Student: The target is a single-stranded DNA-binding protein from Prevotellaceae: MLIGNVGQEPEIKYVDQGVAVARIRLATTERGYTLQNGTQVPDHTDWHNVILWRRLAEIVEKYVHKGDKLYIEGRIRYTTYDDKQGQRRYATEIWADNMEMLSPKSENGLSSTATE

The starting design is a 70-residue minibinder: GPAEEAARKRRMARYFRRYFRSVAERVGDDKAWVRRQARRFLRAVEEAEGDEDYPALASMQFHIEDLLAQ

This is the structural model for those sequences.
């Protein structure tokens, strides 16, 4: 389970023109703060790759934009690839099983419409 | 039905085979590691025949695009 904001416009592809696939870069941000002594601690953002397909990807294509807040439920997977030196590298991804948009509607109090 | 699902799987396999093969043919020796990676992913498409790992294959395409961009 993951809650975060979409950090860039989603990447959408159609395989054979019938199956949508999407990648979202989801940002989780730990807010910065100011210490008693005036020192400022900056925001810290972590990035997560989320892969969605079929109906979820179609929803992403139609309704999801940079800045939107999403709830993602899925499976964590490692993808391997070789880098320039031939060294095996790992990327962590979430293959989404479910998604909920938390942004534009205030039907359950999780909406972010107050920020607009 | 089963015939429609089989046809969809064949189209998806054909799409990913075409993509990874195209990458392997287009990248030059200055990006040999991308070519090797595309060939590895092409093999994965063959192993996914009749399998439900298409999200993995889509992820592999995104990775190739990332490598080509950097």
């Amino acid at each position: 389970m993951l809650i975060g904001n979409v950090g860039q416009e989603p990447e959408i592809k159609y395989v054979d023109q019938g199956v949508a696939v999407a990648r979202i870069r989801l940002a989780t941000t730990e807010r910065g703060y100011t210490l008693q002594n005036g020192t400022q601690v900056p925001d810290h953002t972590d990035w997560h790759n989320v892969i969605l397909w079929r109906r979820l990807a179609e929803i992403v294509e139609k309704y999801v934009h940079k800045g939107d807040k999403l709830y993602i439920e899925g499976r964590i997977r490692y993808t391997t690839y070789d880098d320039k030196q031939g060294q095996r590298r790992y990327a962590t991804e979430i293959w989404a099983d479910n998604m909920e948009m938390l942004s534009p509607k205030s039907e359950n109090g999780l909406s972010s419409t107050a920020t607009e | 039905g089963p015939a429609e699902e089989a046809a969809r799987k064949r189209r998806m396999a054909r799409y990913f085979r075409r993509y990874f093969r195209s990458v392997a043919e287009r990248v030059g020796d200055d990006k040999a590691w991308v070519r090797r990676q595309a060939r590895r992913f092409l093999r994965a498409v063959e192993e996914a025949e009749g399998d439900e790992d298409y999200p993995a294959l889509a992820s592999m395409q995104f990775h190739i695009e990332d490598l080509l961009a950097q």

Where do they meet?

Tutor: Mostly on the target's strands. Binder helix 1 lies by target V15 and D16, and helix 2 by Y81 through K84. Helix 3 crosses target W53, W95, V21 and the charged K13, R23 and E93. All structures and outcomes here are computed, with no affinity measured.

Student: With that design as the template, what does R40->S do in the binder?

Tutor: Computed binding holds steady. The arginine forms a salt bridge with target D82 but sits near the like-charged R88. Serine gives up both, so the effects may cancel.

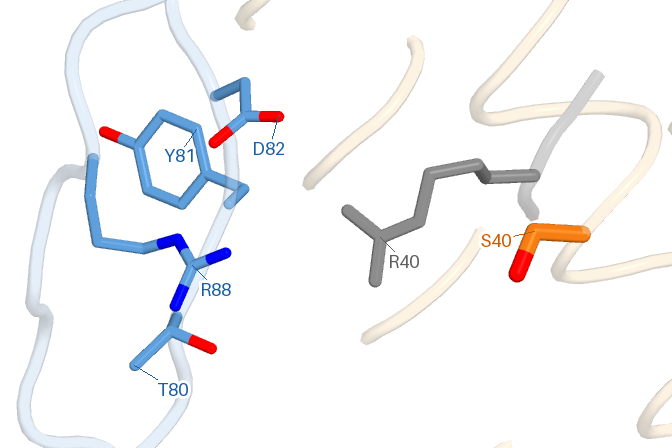
R40->S near target D82 and R88, with the old side chain gray, the new one orange and target residues blue. In every panel, a dashed line is a polar contact in that particular model; the text goes by what most predictions agree on, which may be fewer bonds.

Student: And W33->Q, also in helix 2?

Tutor: There is no real change in computed binding. Tryptophan rests on target D83 and K84, while glutamine touches K84 and G86 and hydrogen-bonds to the K84 backbone. Binder L67 picks up D83, perhaps compensating.

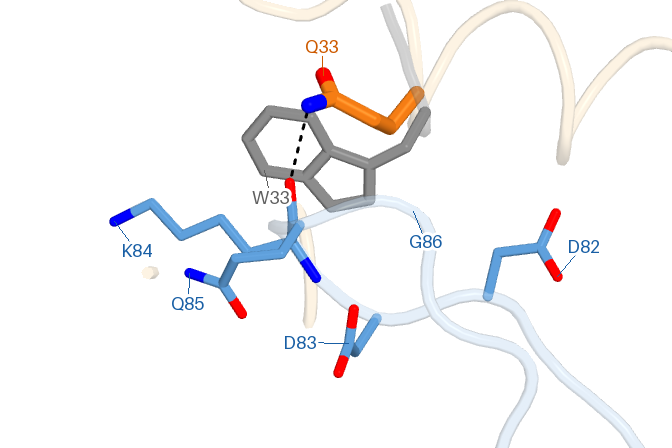
W33->Q beside target D83, K84 and G86.

Student: What about R8->W in helix 1?

Tutor: Computed binding stays level. Tryptophan removes a positive charge near target R54 and lies against V19 and R54. Other contacts come and go, including the loss of binder R11's packing on target D16, which may offset any benefit.

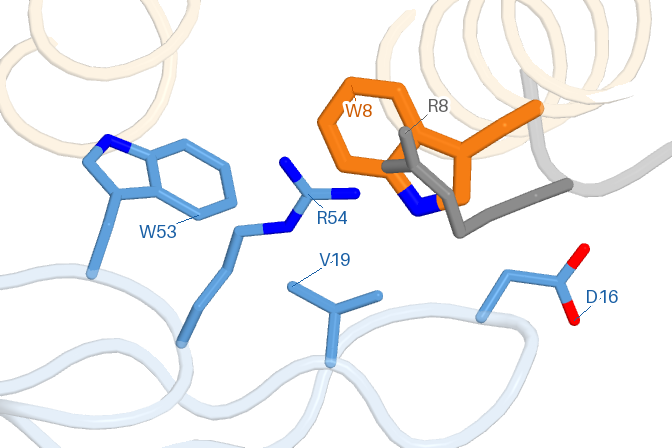
R8->W near target V19 and R54.

Student: How does M12->N with F62->E fare?

Tutor: Computed binding goes down, and the model cannot place the binder reliably. In the template, M12 touches target V15, and F62 covers V21, A22, I51 and the side chains of E11, K13 and R23. Polar replacements probably suit these greasy contacts poorly, though either could be responsible.

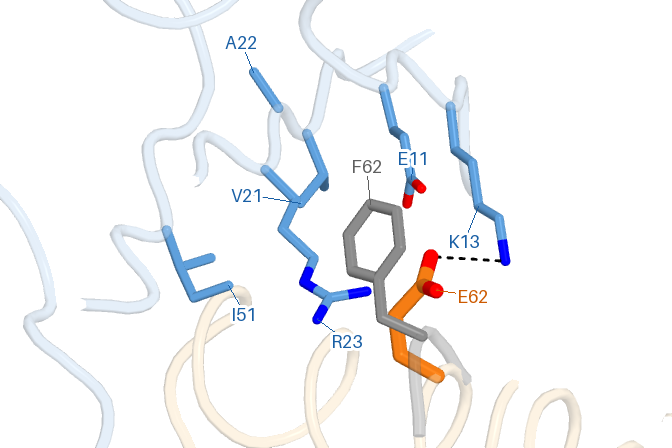
F62->E among target E11, K13, V21, R23 and I51.

Student: R11->L together with A56->G?

Tutor: The pair leaves computed binding about the same. Leucine gives up the salt bridge to target D16, and glycine only grazes W95. New hydrogen bonds, from binder Y15 to the target Y14 backbone and binder H63 to target T79, may make up the difference.

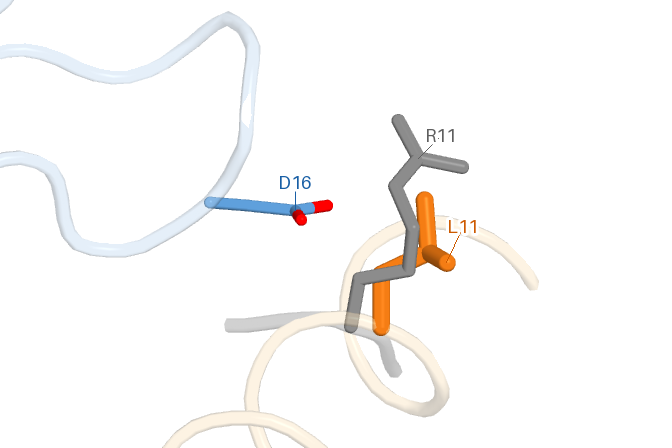
R11->L next to target D16.

Student: What happens with A58->W?

Tutor: Computed binding hardly moves. Like alanine, tryptophan touches target V21, and it also reaches V15. Binder F16 loses V15, so this looks like one ring taking over from another.

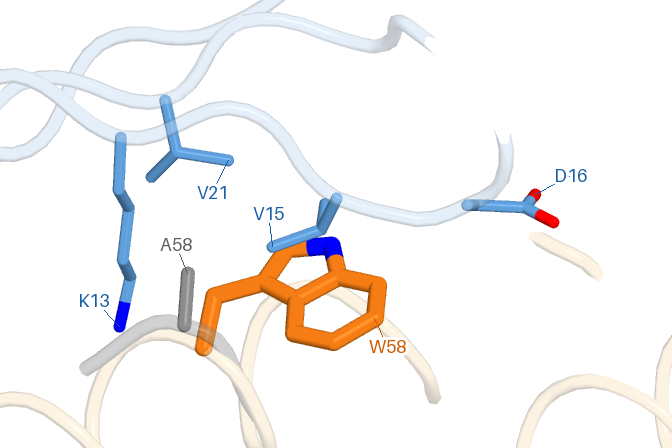
A58->W by target V15 and V21.

Student: And an acidic side chain, W33->E?

Tutor: No shift in computed binding. Glutamate trades packing on target D83 and K84 for G86 and comes near the negative D82. Binder R36 gains a salt bridge to D82, possibly balancing that repulsion.

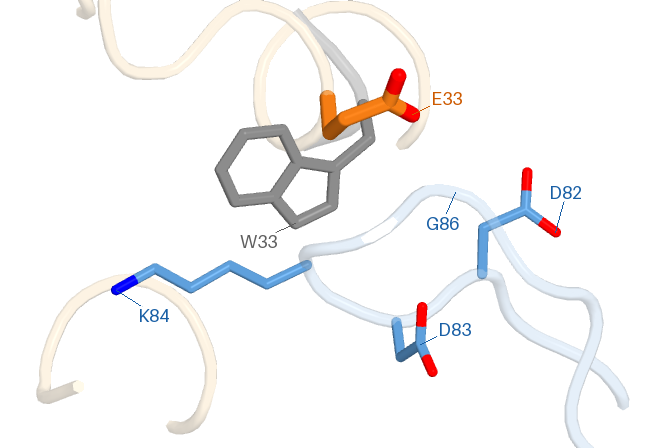
W33->E near target D82, K84 and G86.

Student: What about W33->Y?

Tutor: This variant matches the template in computed binding. The smaller ring keeps target K84 and lets go of D83. Position 33 seems tolerant, and the starting design remains the template.

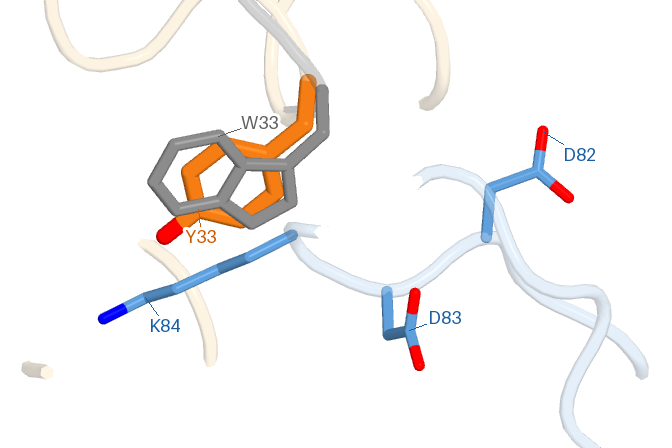
W33->Y beside target D83 and K84.

Student: What do K9->Y and P55->M do together?

Tutor: Computed binding goes up sharply, and this variant becomes the template. K9 has no lasting contact, and tyrosine merely brushes target R54. Methionine keeps proline's contacts with target W53 and W95 and extends to I51. Binder M12 and D51 now engage target W53, and binder E52 forms a salt bridge with target R75. A flexible hydrophobic side chain plausibly fits this aromatic patch better, but neither substitution is tested alone.

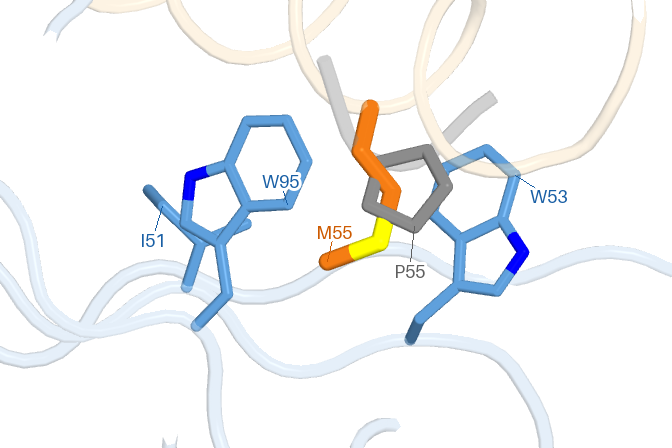
P55->M against target I51, W53 and W95.

Student: On that template, M12->G with Y54->S?

Tutor: A large drop in computed binding follows, with no dependable binding position. M12 lies against target V15, V19 and W53, and Y54 also rests on W53. Shrinking both probably strips away hydrophobic cover, though their shares cannot be separated.

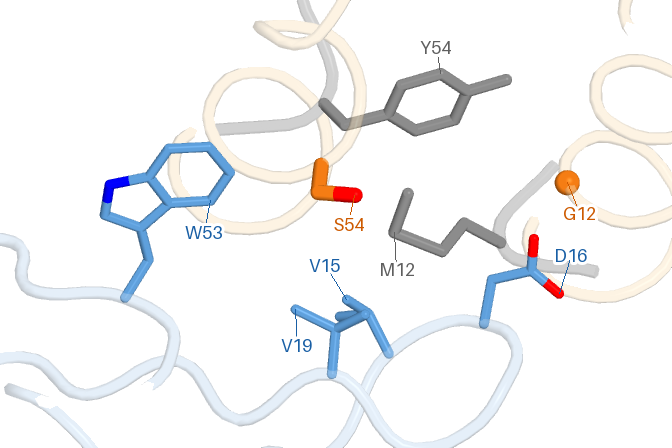
M12->G and Y54->S near target V15, V19 and W53.

Student: W33->Y combined with A56->R?

Tutor: Computed binding is essentially unchanged. Tyrosine keeps target D83 and K84. Arginine still touches target W95 and adds a hydrogen bond to the Y78 backbone, but it approaches the positive R77, and binder E52 loses its bridge to target R75. These may even out.

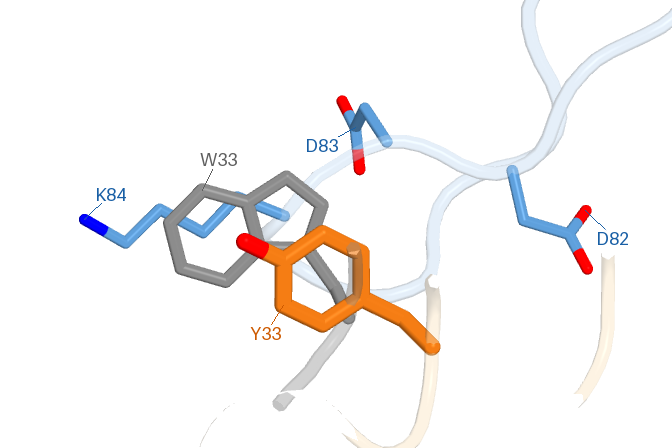
W33->Y alongside target D83 and K84.

Student: And Y15->F with A56->I?

Tutor: Computed binding goes down steeply. Phenylalanine keeps target V15 and adds D16, and isoleucine still meets W95, but the binder shifts and its E5 loses a salt bridge to target R54. A branched side chain at 56 might fit badly, or the missing hydroxyl might matter; the contacts do not settle it.

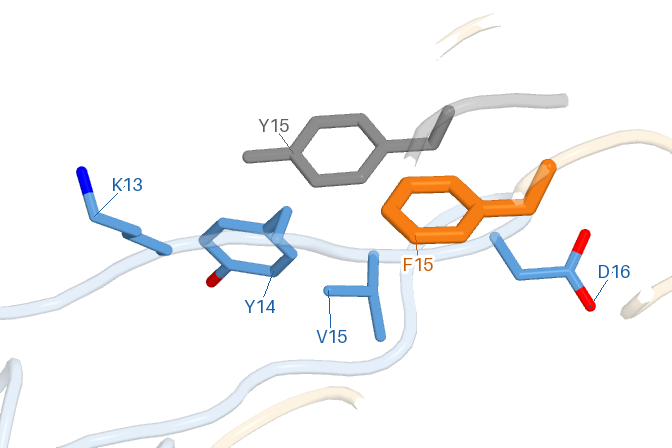
Y15->F by target V15 and D16.

Student: What does F62->M do alone?

Tutor: It brings computed binding down. Methionine retains target K13, V21 and R23 but loses E11 and A22. A broad, flat ring seems to cover this surface better than a narrow chain.

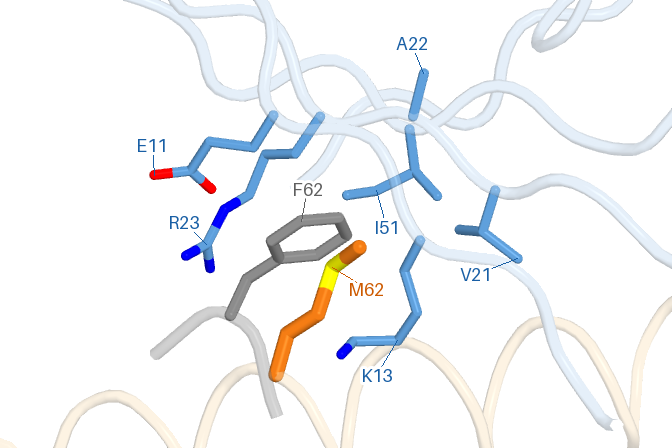
F62->M among target E11, K13, V21, A22 and R23.

Student: And R11->V?

Tutor: Computed binding falls. Valine touches target D16 but cannot form arginine's salt bridge, and binder D51 loses its hydrogen bond to target W53. The bridge probably helps, although the earlier variant containing R11->L manages without it.

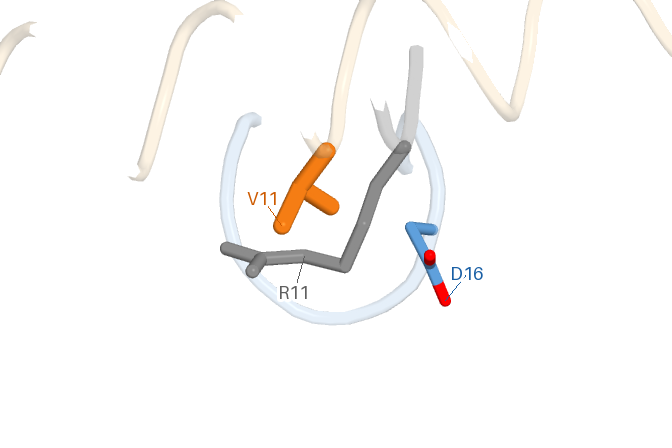
R11->V next to target D16.

Student: How about R11->E with S59->R?

Tutor: Computed binding goes down by a wide margin. Glutamate turns attraction to target D16 into repulsion. Serine hydrogen-bonds to target T79 and E93; arginine keeps the T79 bond, forms a salt bridge with E93 and reaches I51. The charge reversal is the likelier cause, but crowding at 59 cannot be excluded.

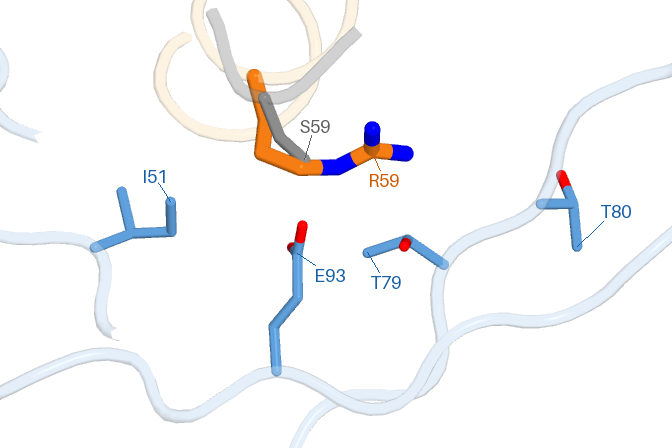
S59->R near target I51, T79 and E93.

Student: Q61->E together with E65->K?

Tutor: Down goes computed binding. The salt bridge to target K13 moves from binder position 65 to 61, and the new lysine scarcely reaches K13. Binder D51 also loses target W53. Relocating the acid apparently does not reproduce the original arrangement.

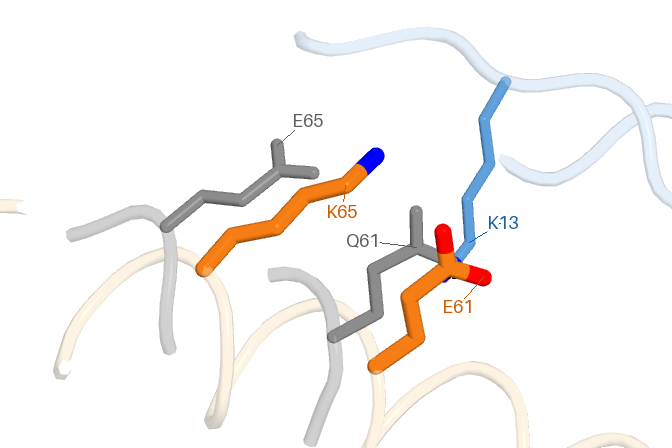
Q61->E and E65->K around target K13.

Student: What about W33->Y alone on this template?

Tutor: Computed binding stays put. Either ring lies against target D83 and K84, so they appear interchangeable here.

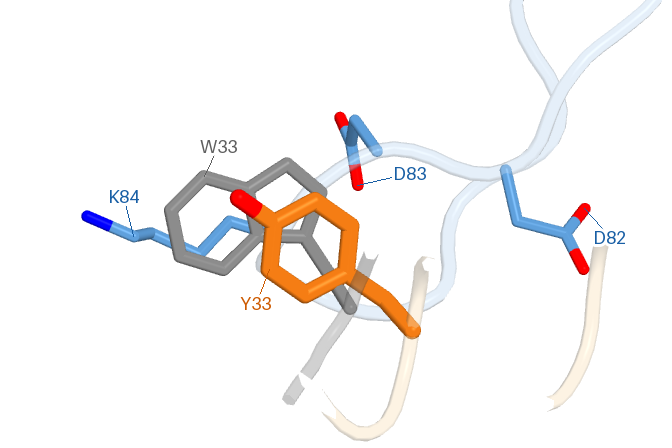
W33->Y with target D83 and K84.

Student: And V34->I?

Tutor: It makes no appreciable difference to computed binding. Neither side chain keeps contact with the target, so the added carbon probably has nothing to offer the interface.

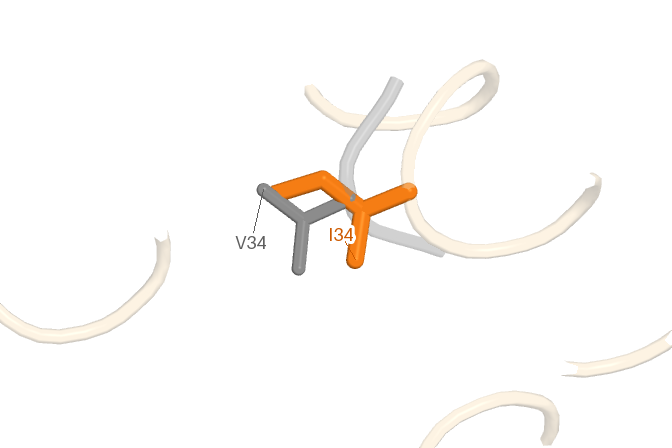
V34->I, with no target residue close enough to be drawn.

Student: What does R8->S do?

Tutor: Computed binding goes up, making this variant the template. Arginine touches target V19 but sits near the positive R54. Serine avoids that repulsion and hydrogen-bonds to target D16, although binder E5 loses its bridge to R54. R8->W also removes the charge, without a gain on the earlier template, so the hydrogen bond or smaller size may matter too.

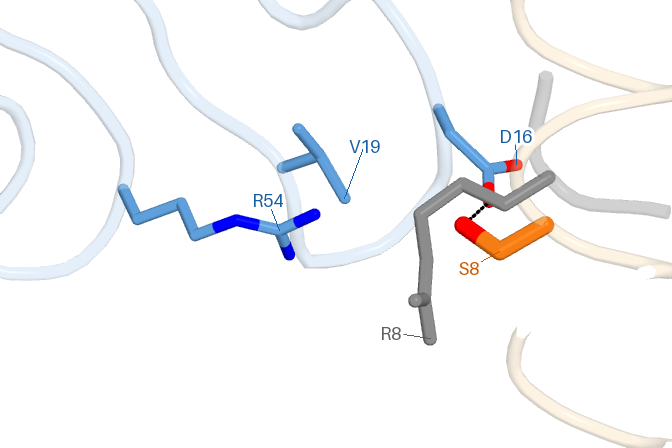
R8->S near target D16, V19 and R54.

Student: Which design is best overall?

Tutor: That one, carrying R8->S, K9->Y and P55->M. Its computed binding is far above the start, and its interface is confidently predicted: GPAEEAASYRRMARYFRRYFRSVAERVGDDKAWVRRQARRFLRAVEEAEGDEDYMALASMQFHIEDLLAQ

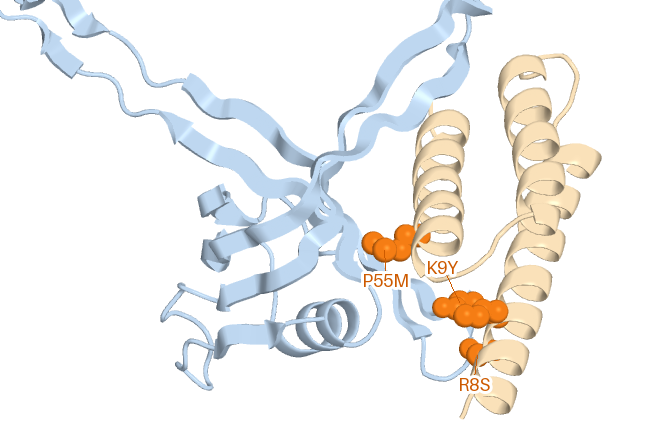
The final complex, with the target pale blue, the binder pale orange and side chains that differ from the start as orange spheres.

Student: So what does this target want from a binder?

Tutor: The predictions favor hydrophobic cover across its strands. Binder F62 spreads over target V21 and its neighbors, and M12, Y54 and M55 gather around target W53, with M55 reaching W95. The evidence is most direct for F62, since the others change only in pairs.

Around that core, they favor complementary polar groups: binder S8 and R11 at target D16, binder S59 at target E93, and binder acids E52, E65 and D66 facing target R75, K13 and R23 respectively. Binder positions 33, 34, 40 and 58 tolerate the substitutions tried.

They disfavor losing the ring at binder position 62, valine at 11 and arginine at 8. Paired substitutions also suggest caution about small or polar residues at 12 and 54, an acid facing target D16, moving the acid from 65 to 61, and combining F15 with I56.